Client: The target is phosphoserine phosphatase SerB from Helicobacter suis: MKLAVFDFDSTLIQVETLEVLAQAYKAGAEIQTITQKAMEGKMDFYESLMHRVACLKGMDFKEAKNICENLPLQQGAYEVVAGLQARGYKVVCFSGGFTLATSFFKEKLKLDGDFSNTLHVEKGALNGQVSGPMMRGDSKFELLQKLQGLLGVKQTLVVGDGANDIGMFALADVSVAFNAKEIVKKAAKIVAQTTDLREILEYV

The starting binder is: DEEDEEDINKRVDKLSEFIEKVFDNIGKPHYKPIFKSIIKFALETADGNPELFEKILKKLKEIINEIPKEEEK

The two are predicted to dock like this:
């Protein structure tokens, strides 16, 4: 079995889902402060995620859903997914973001699976809580390791842009830093500085 | 087998419930969402492949048995 794992934000879509939601709810400045603390090492991934989602408390659910369903796909997203599936890959996305977006794009792109967290809703609004399999900085690594063991995966492709993808590169036969930060580029076997995901098909 | 879709959903639900109880009993509830997600995907992927399905169940049992019961953190 062959498995291809894509990061979602800034990889399968052009933007960061949480930033788009925050801007729409006028919580952008507060969330930016929390993000800065996490980047300075003053807050771990779990705390940062919990605090940033808390800033969305009260956001109308239908509005959040509409925003998530209109996020801009990365160039070549349909083609890279279909092309990998034609090469015998099961194609999944791993995201520290939200099922409200990833479940929609799983169906739209015909991914074989999506793994992300759930924004909680009460009385038609986000309640500021989140839960799921992707709550920690090492969640992607741990989940990929378990999937590889359970399914007997023989070939793994990983494509990502963020620091929380680096752990997965150690588990991958092919690792691609897609428009990534320097620390991520140094950890990947392949650096893809492009706006077109179809380039990934050249490396499999 | 024309019943595979209903059967697979029922199998996923049963195994997920069992795993949740296991992680509650050993004091590791943070594993629940991770294992629920991988169980669903792994069993759906193995649907129509009885050999792979058995391997998944065996591996899952091994993984669970390796987890310490009374971990304090």
């Amino acid at each position: 079995m062959k498995l291809a794992v894509f990061d979602f934000d800034s990889t399968l879509i052009q933007v960061e889902t949480l930033e788009v939601l925050a801007q729409a709810y006028k919580a952008g400045a507060e969330i930016q402060t929390i993000t800065q603390k996490a980047m300075e090492g003053k807050m771990d991934f779990y705390e940062s995620l919990m605090h940033r989602v808390a800033c969305l408390k009260g956001m109308d659910f239908k509005e959040a859903k509409n925003i998530c369903e209109n996020l801009p796909l990365q160039q070549g997203a349909y083609e890279v997914v279909a092309g990998l599936q034609a090469r015998g890959y099961k194609v999944v996305c791993f995201s520290g973001g939200f099922t409200l977006a990833t479940s929609f794009f799983k169906e739209k792109l015909k991914l074989d699976g999506d793994f992300s967290n759930t924004l909680h809703v009460e009385k038609g609004a986000l309640n500021g809580q989140v839960s799921g399999p992707m709550m920690r900085g090492d969640s992607k690594f741990e989940l990929l390791q378990k999937l590889q063991g359970l399914l007997g995966v023989k070939q793994t492709l990983v494509v990502g842009d963020g620091a929380n993808d680096i752990g997965m590169f150690a588990l991958a036969d092919v690792s691609v830093a897609f428009n990534a930060k320097e620390i991520v580029k140094k950890a990947a076997k392949i650096v893809a500085q492009t706006t077109d995901l179809r380039e990934i098909l050249e490396y499999v | 087998d024309e019943e595979d879709e209903e059967d697979i959903n029922k199998r996923v639900d049963k195994l997920s419930e069992f795993i949740e109880k296991v992680f509650d009993n050993i004091g590791k509830p943070h594993y629940k969402p991770i294992f629920k997600s991988i169980i669903k995907f792994a069993l759906e992927t193995a649907d129509g492949n009885p050999e792979l399905f058995e391997k998944i169940l065996k591996k899952l049992k091994e993984i669970i048995n390796e987890i310490p019961k009374e971990e304090e953190k």

Where do they meet?

Consultant: Binder helices 2 and 3 cover a largely hydrophobic patch: the target's helical L143, K146, L147, L150 and L151, strand residues V92 and F115, and loop residue P133. All structures and outcomes here are computed, with no experimental test. Each step is compared with the parent, the best design so far.

Client: Tell me whether F to D at position 35, with I to M at 38, improves or weakens binding.

Consultant: It weakens predicted binding. In helix 2, F35 lies against target K146, whereas D35 only grazes target P133. M38 trades target K146 for L150, and the binder shifts. Losing the ring may cost hydrophobic contact, but neither replacement is isolated.

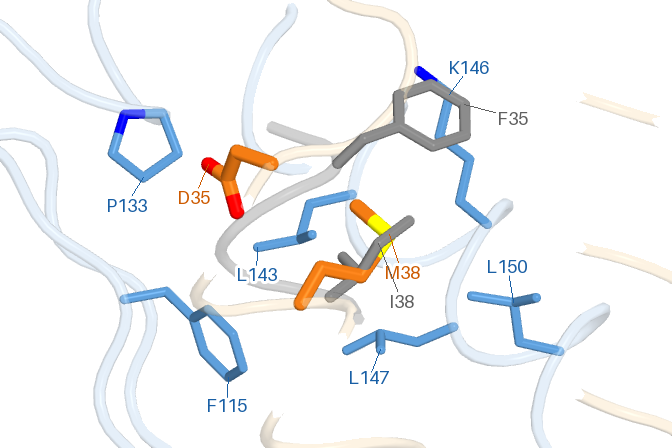
F35D and I38M near target P133, K146 and L150, with old side chains gray, new ones orange and target residues blue. Throughout, dashed lines are the polar contacts of just the one model drawn; the text follows the consensus of the predictions, so the two can differ.

Client: True or false: A to F at position 42 strengthens binding.

Consultant: False; predicted binding gets far weaker. A42, in helix 2, touches target L151. The ring adds target L150, but binder I56 loses L151, suggesting crowding despite a new salt bridge from binder E44 to target K106.

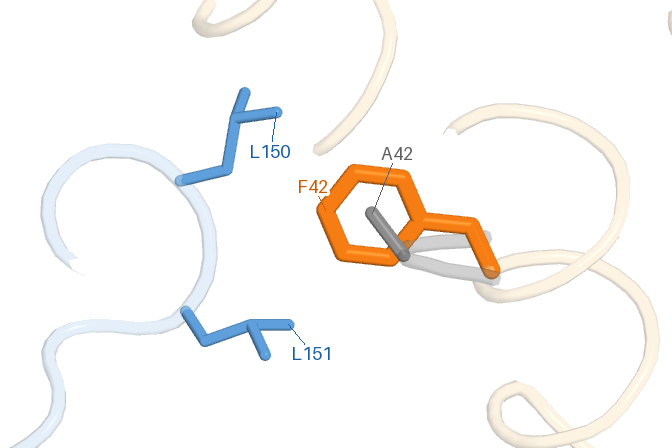
A42F beside target L150 and L151.

Client: Is binding lost with L to I at position 60?

Consultant: Yes, predicted binding declines. Both side chains reach target L150 from helix 3, but binder I56 loses target L151. Isoleucine branches nearer the backbone, which may disturb the local fit.

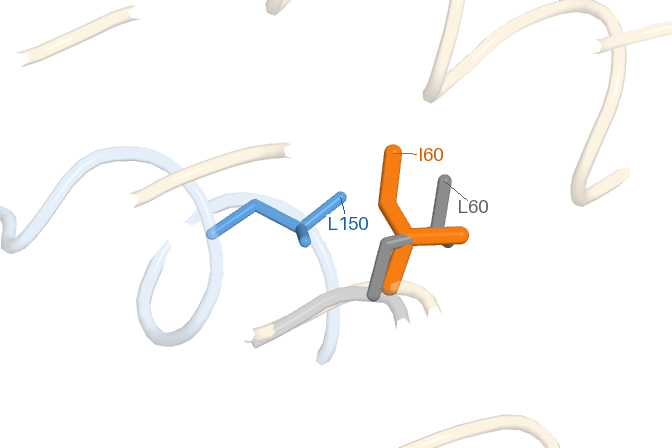
L60I beside target L150.

Client: With F to Y at position 35 and F to H at 41, how does the binder compare with the parent?

Consultant: It fares far worse in the prediction, with no reliable placement on the target. The parent's F41, in helix 2, nestles among target V92, F115, L147 and L151. Polar histidine probably suits that pocket poorly, though Y35's added hydroxyl could also contribute.

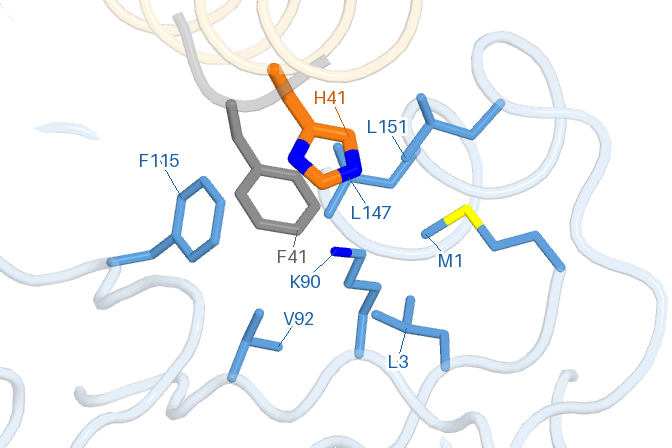
F41H, overlaid on the parent's pose, among target V92, F115, L147 and L151.

Client: True or false: I to M at position 34 strengthens binding.

Consultant: True, predicted binding improves. I34, in helix 2, touches target P133, whereas M34 reaches target E142 and L143. Binder Y31 also gains a hydrogen bond to E142. The longer, flexible chain seems to fit better, and this becomes the parent.

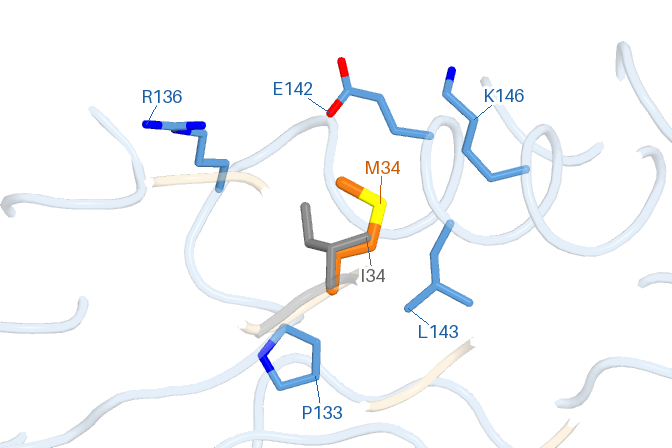
I34M near target P133, E142 and L143.

Client: Is binding lost with H to Y at position 30 and I to M at 38?

Consultant: No, a gain is predicted, and both carry forward. Either ring at 30 only brushes target R136. M38 keeps target L143, K146 and L147 and adds L150, plausibly through longer reach, though the credit cannot be divided. M38 appearing here too makes D35 the likelier culprit earlier.

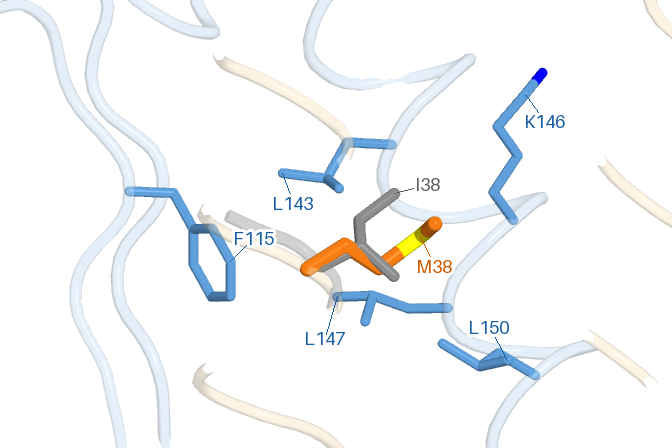
I38M among target L143, K146, L147 and L150.

Client: Tell me whether P to F at position 33, with I to H at 67, helps or hurts.

Consultant: It hurts predicted binding. In helix 2, F33 adds target S131 to proline's G132 and P133. But H67, in the tail loop, gives up isoleucine's contact with target K146, and binder I63 loses target K146 and L150. Those losses may outweigh the gain.

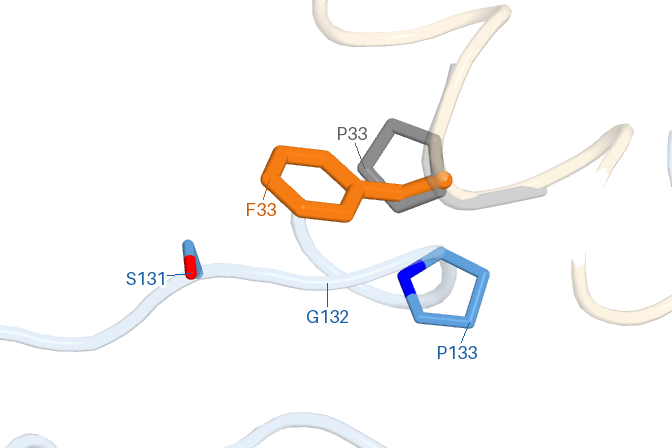
P33F beside target S131, G132 and P133.

Client: True or false: M to L at position 34, with L to M at 60, strengthens binding.

Consultant: False; modelled binding falls sharply. L34 keeps target L143 but loses P133 and E142, and binder Y31's hydrogen bond disappears. M60 still touches target L150. Leucine's shorter reach is a plausible cause, though it is not isolated.

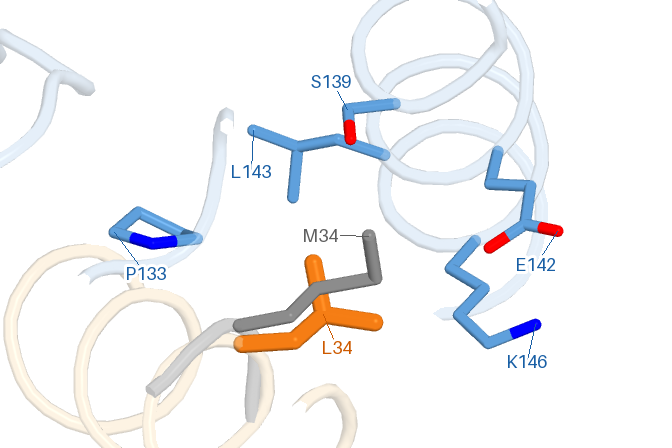
M34L near target P133, E142 and L143.

Client: Is binding lost with M to I at position 34 and F to Q at 41?

Consultant: Yes, predicted binding drops steeply, and no dependable pose emerges. Position 34 gives up its favorable methionine, while polar glutamine replaces the ring in the hydrophobic pocket. Both probably cost something.

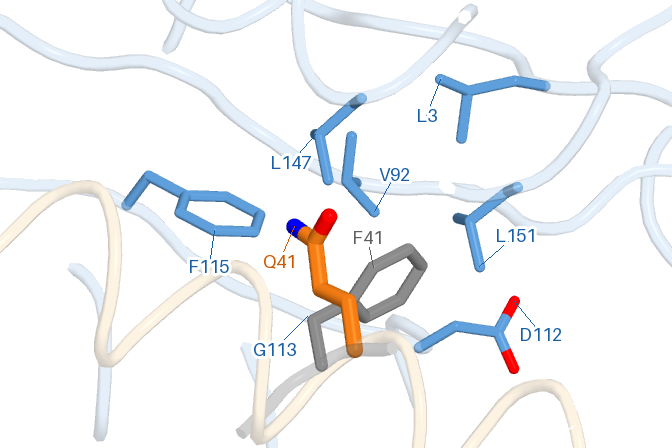
F41Q, overlaid on the parent's pose, among target V92, F115, L147 and L151.

Client: Do I to F at position 63 and K to E at 73 tighten or loosen the binder's hold?

Consultant: They loosen it, the prediction says. F63, in helix 3, meets target K146 and L150 as isoleucine does, and neither residue at 73 holds the target. Binder Y31 loses its hydrogen bond to target E142, perhaps because the bulkier ring nudges the binder.

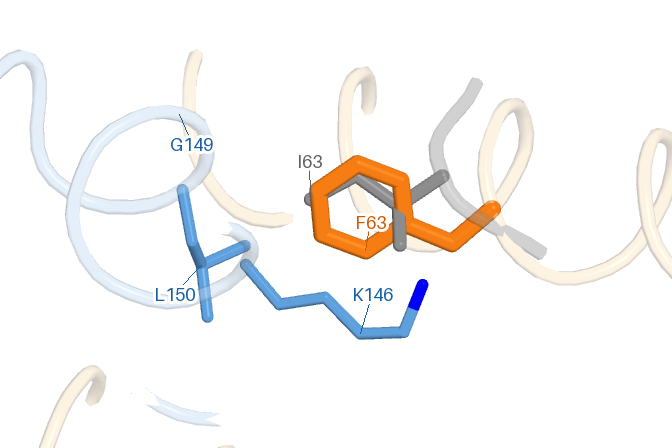
I63F beside target K146 and L150.

Client: True or false: I to T at position 67, with K to Y at 73, strengthens binding.

Consultant: False; it is predicted to be far weaker. Unlike lysine, Y73 at the tail's tip hydrogen-bonds to target R136 and E142. However, the smaller, polar T67 only skims target K146, and binder F41 loses target M1 and L3. The new bonds apparently cannot compensate.

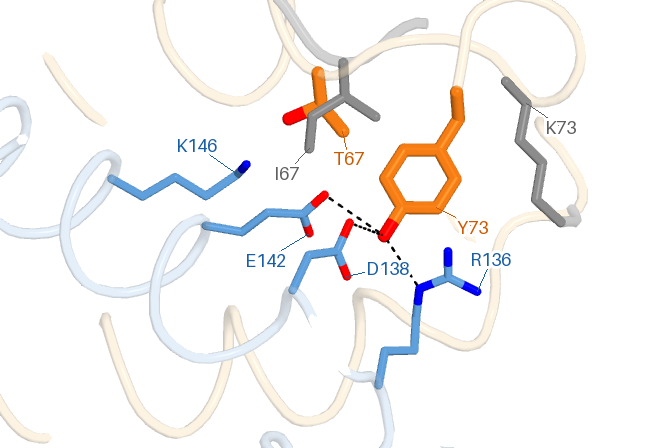
I67T and K73Y near target R136, E142 and K146, with the parent overlaid on the new pose.

Client: Is binding lost with E to K at position 20?

Consultant: Yes, a large decline is predicted. Neither residue, in helix 1, makes lasting contact with the target. Binder F41 loses target M1 and L3, but the contacts do not explain so large an effect. The charge reversal might act through the binder's fold.

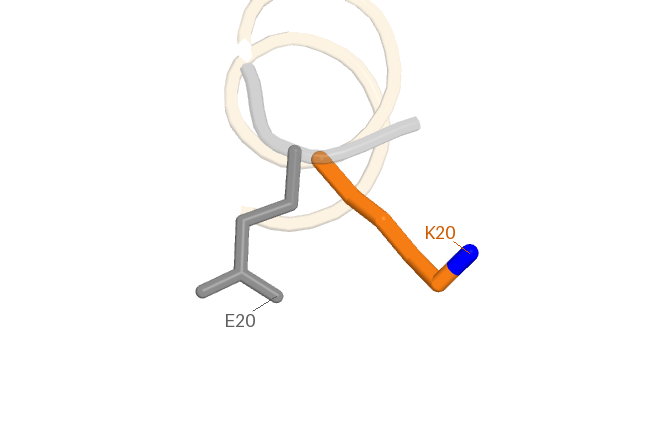
E20K, with the parent overlaid on the new pose and no target residue near enough to draw.

Client: Tell me whether F to Q at position 41, with I to H at 63, helps or hurts.

Consultant: It greatly hurts predicted binding, leaving the pose uncertain. Polar side chains replace both the pocket's ring and the isoleucine against target K146 and L150. Each variant lacking F41 behaves this way, although each has a second replacement.

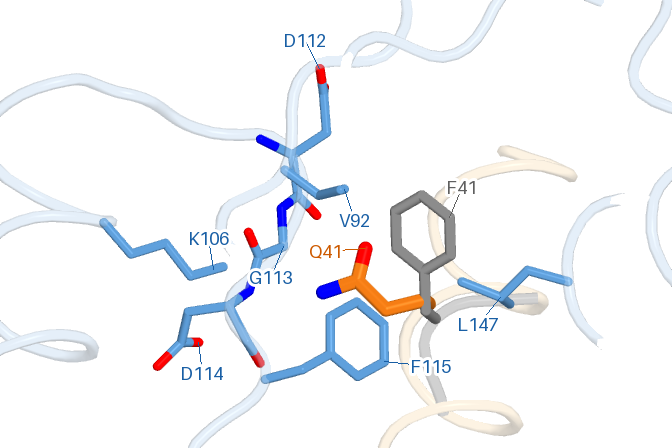
F41Q, overlaid on the parent's pose, near target V92, F115 and L147.

Client: True or false: K to A at position 32, with I to F at 56, strengthens binding.

Consultant: True, computed binding improves, and both join the parent. Position 32 stays off the target either way. F56, in helix 3, meets target L150 and L151 as isoleucine does, perhaps covering them more fully. Alanine could also steady helix 2, so the credit remains open.

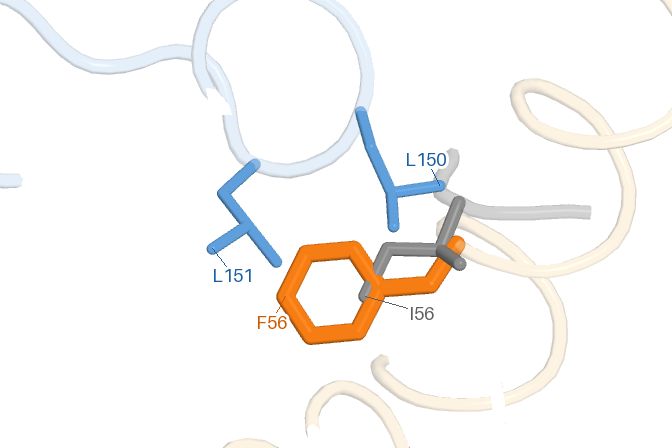
I56F beside target L150 and L151.

Client: Is binding lost with I to L at position 26?

Consultant: No, predicted binding is about preserved. This conservative helix 1 replacement has no steady target contact before or after, and the parent keeps I26.

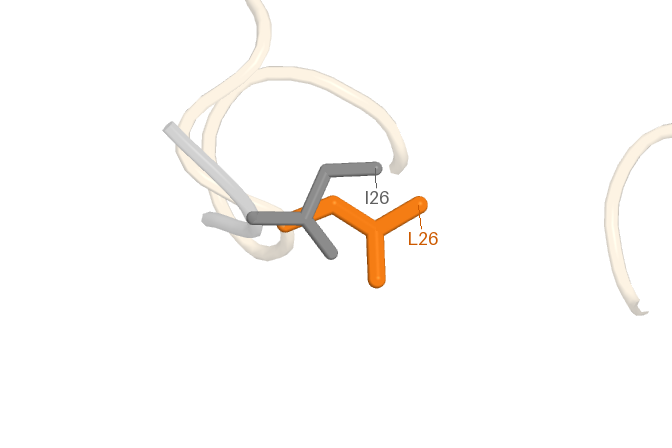
I26L, with no target residue near enough to draw.

Client: Tell me whether I to A at position 67 gives a stronger or weaker binder than the parent.

Consultant: Weaker, as modelled. I67 only grazes target K146 in this parent, but alanine loses even that, and binder F56 loses target L150. Isoleucine's bulk may help seat helix 3.

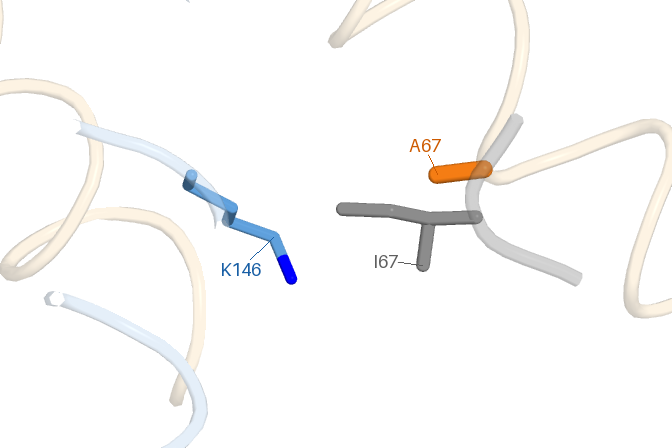
I67A near target K146.

Client: Which design comes out best overall?

Consultant: The one carrying Y30, A32, M34, M38 and F56. It has a confidently modelled interface and far better predicted binding than the start: DEEDEEDINKRVDKLSEFIEKVFDNIGKPYYAPMFKSMIKFALETADGNPELFEKFLKKLKEIINEIPKEEEK

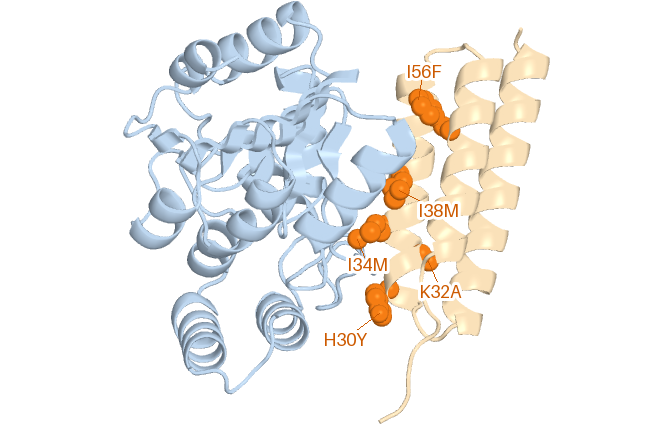
The final complex, with the target pale blue, the binder pale orange and changed side chains as orange spheres.

Client: What does this target want from a binder?

Consultant: The predictions favor a hydrophobic face centered on binder F41, in the pocket by target V92, F115 and L151. They favor flexible methionine at 34, reaching target E142 and L143, with binder Y31 hydrogen-bonding to E142. Binder M38, F35, F56, L60 and I63 cover the target helix around K146 and L150, although M38 and F56 are never tried alone.

They favor keeping small A42, and also E20 and I67, despite little or no target contact from those two. They disfavor a bulky ring at 42 and isoleucine at 60. On evidence from paired replacements, they also disfavor polar residues at 41 and 63 and aspartate at 35. Extra contacts seem to offer little when they unsettle the existing fit.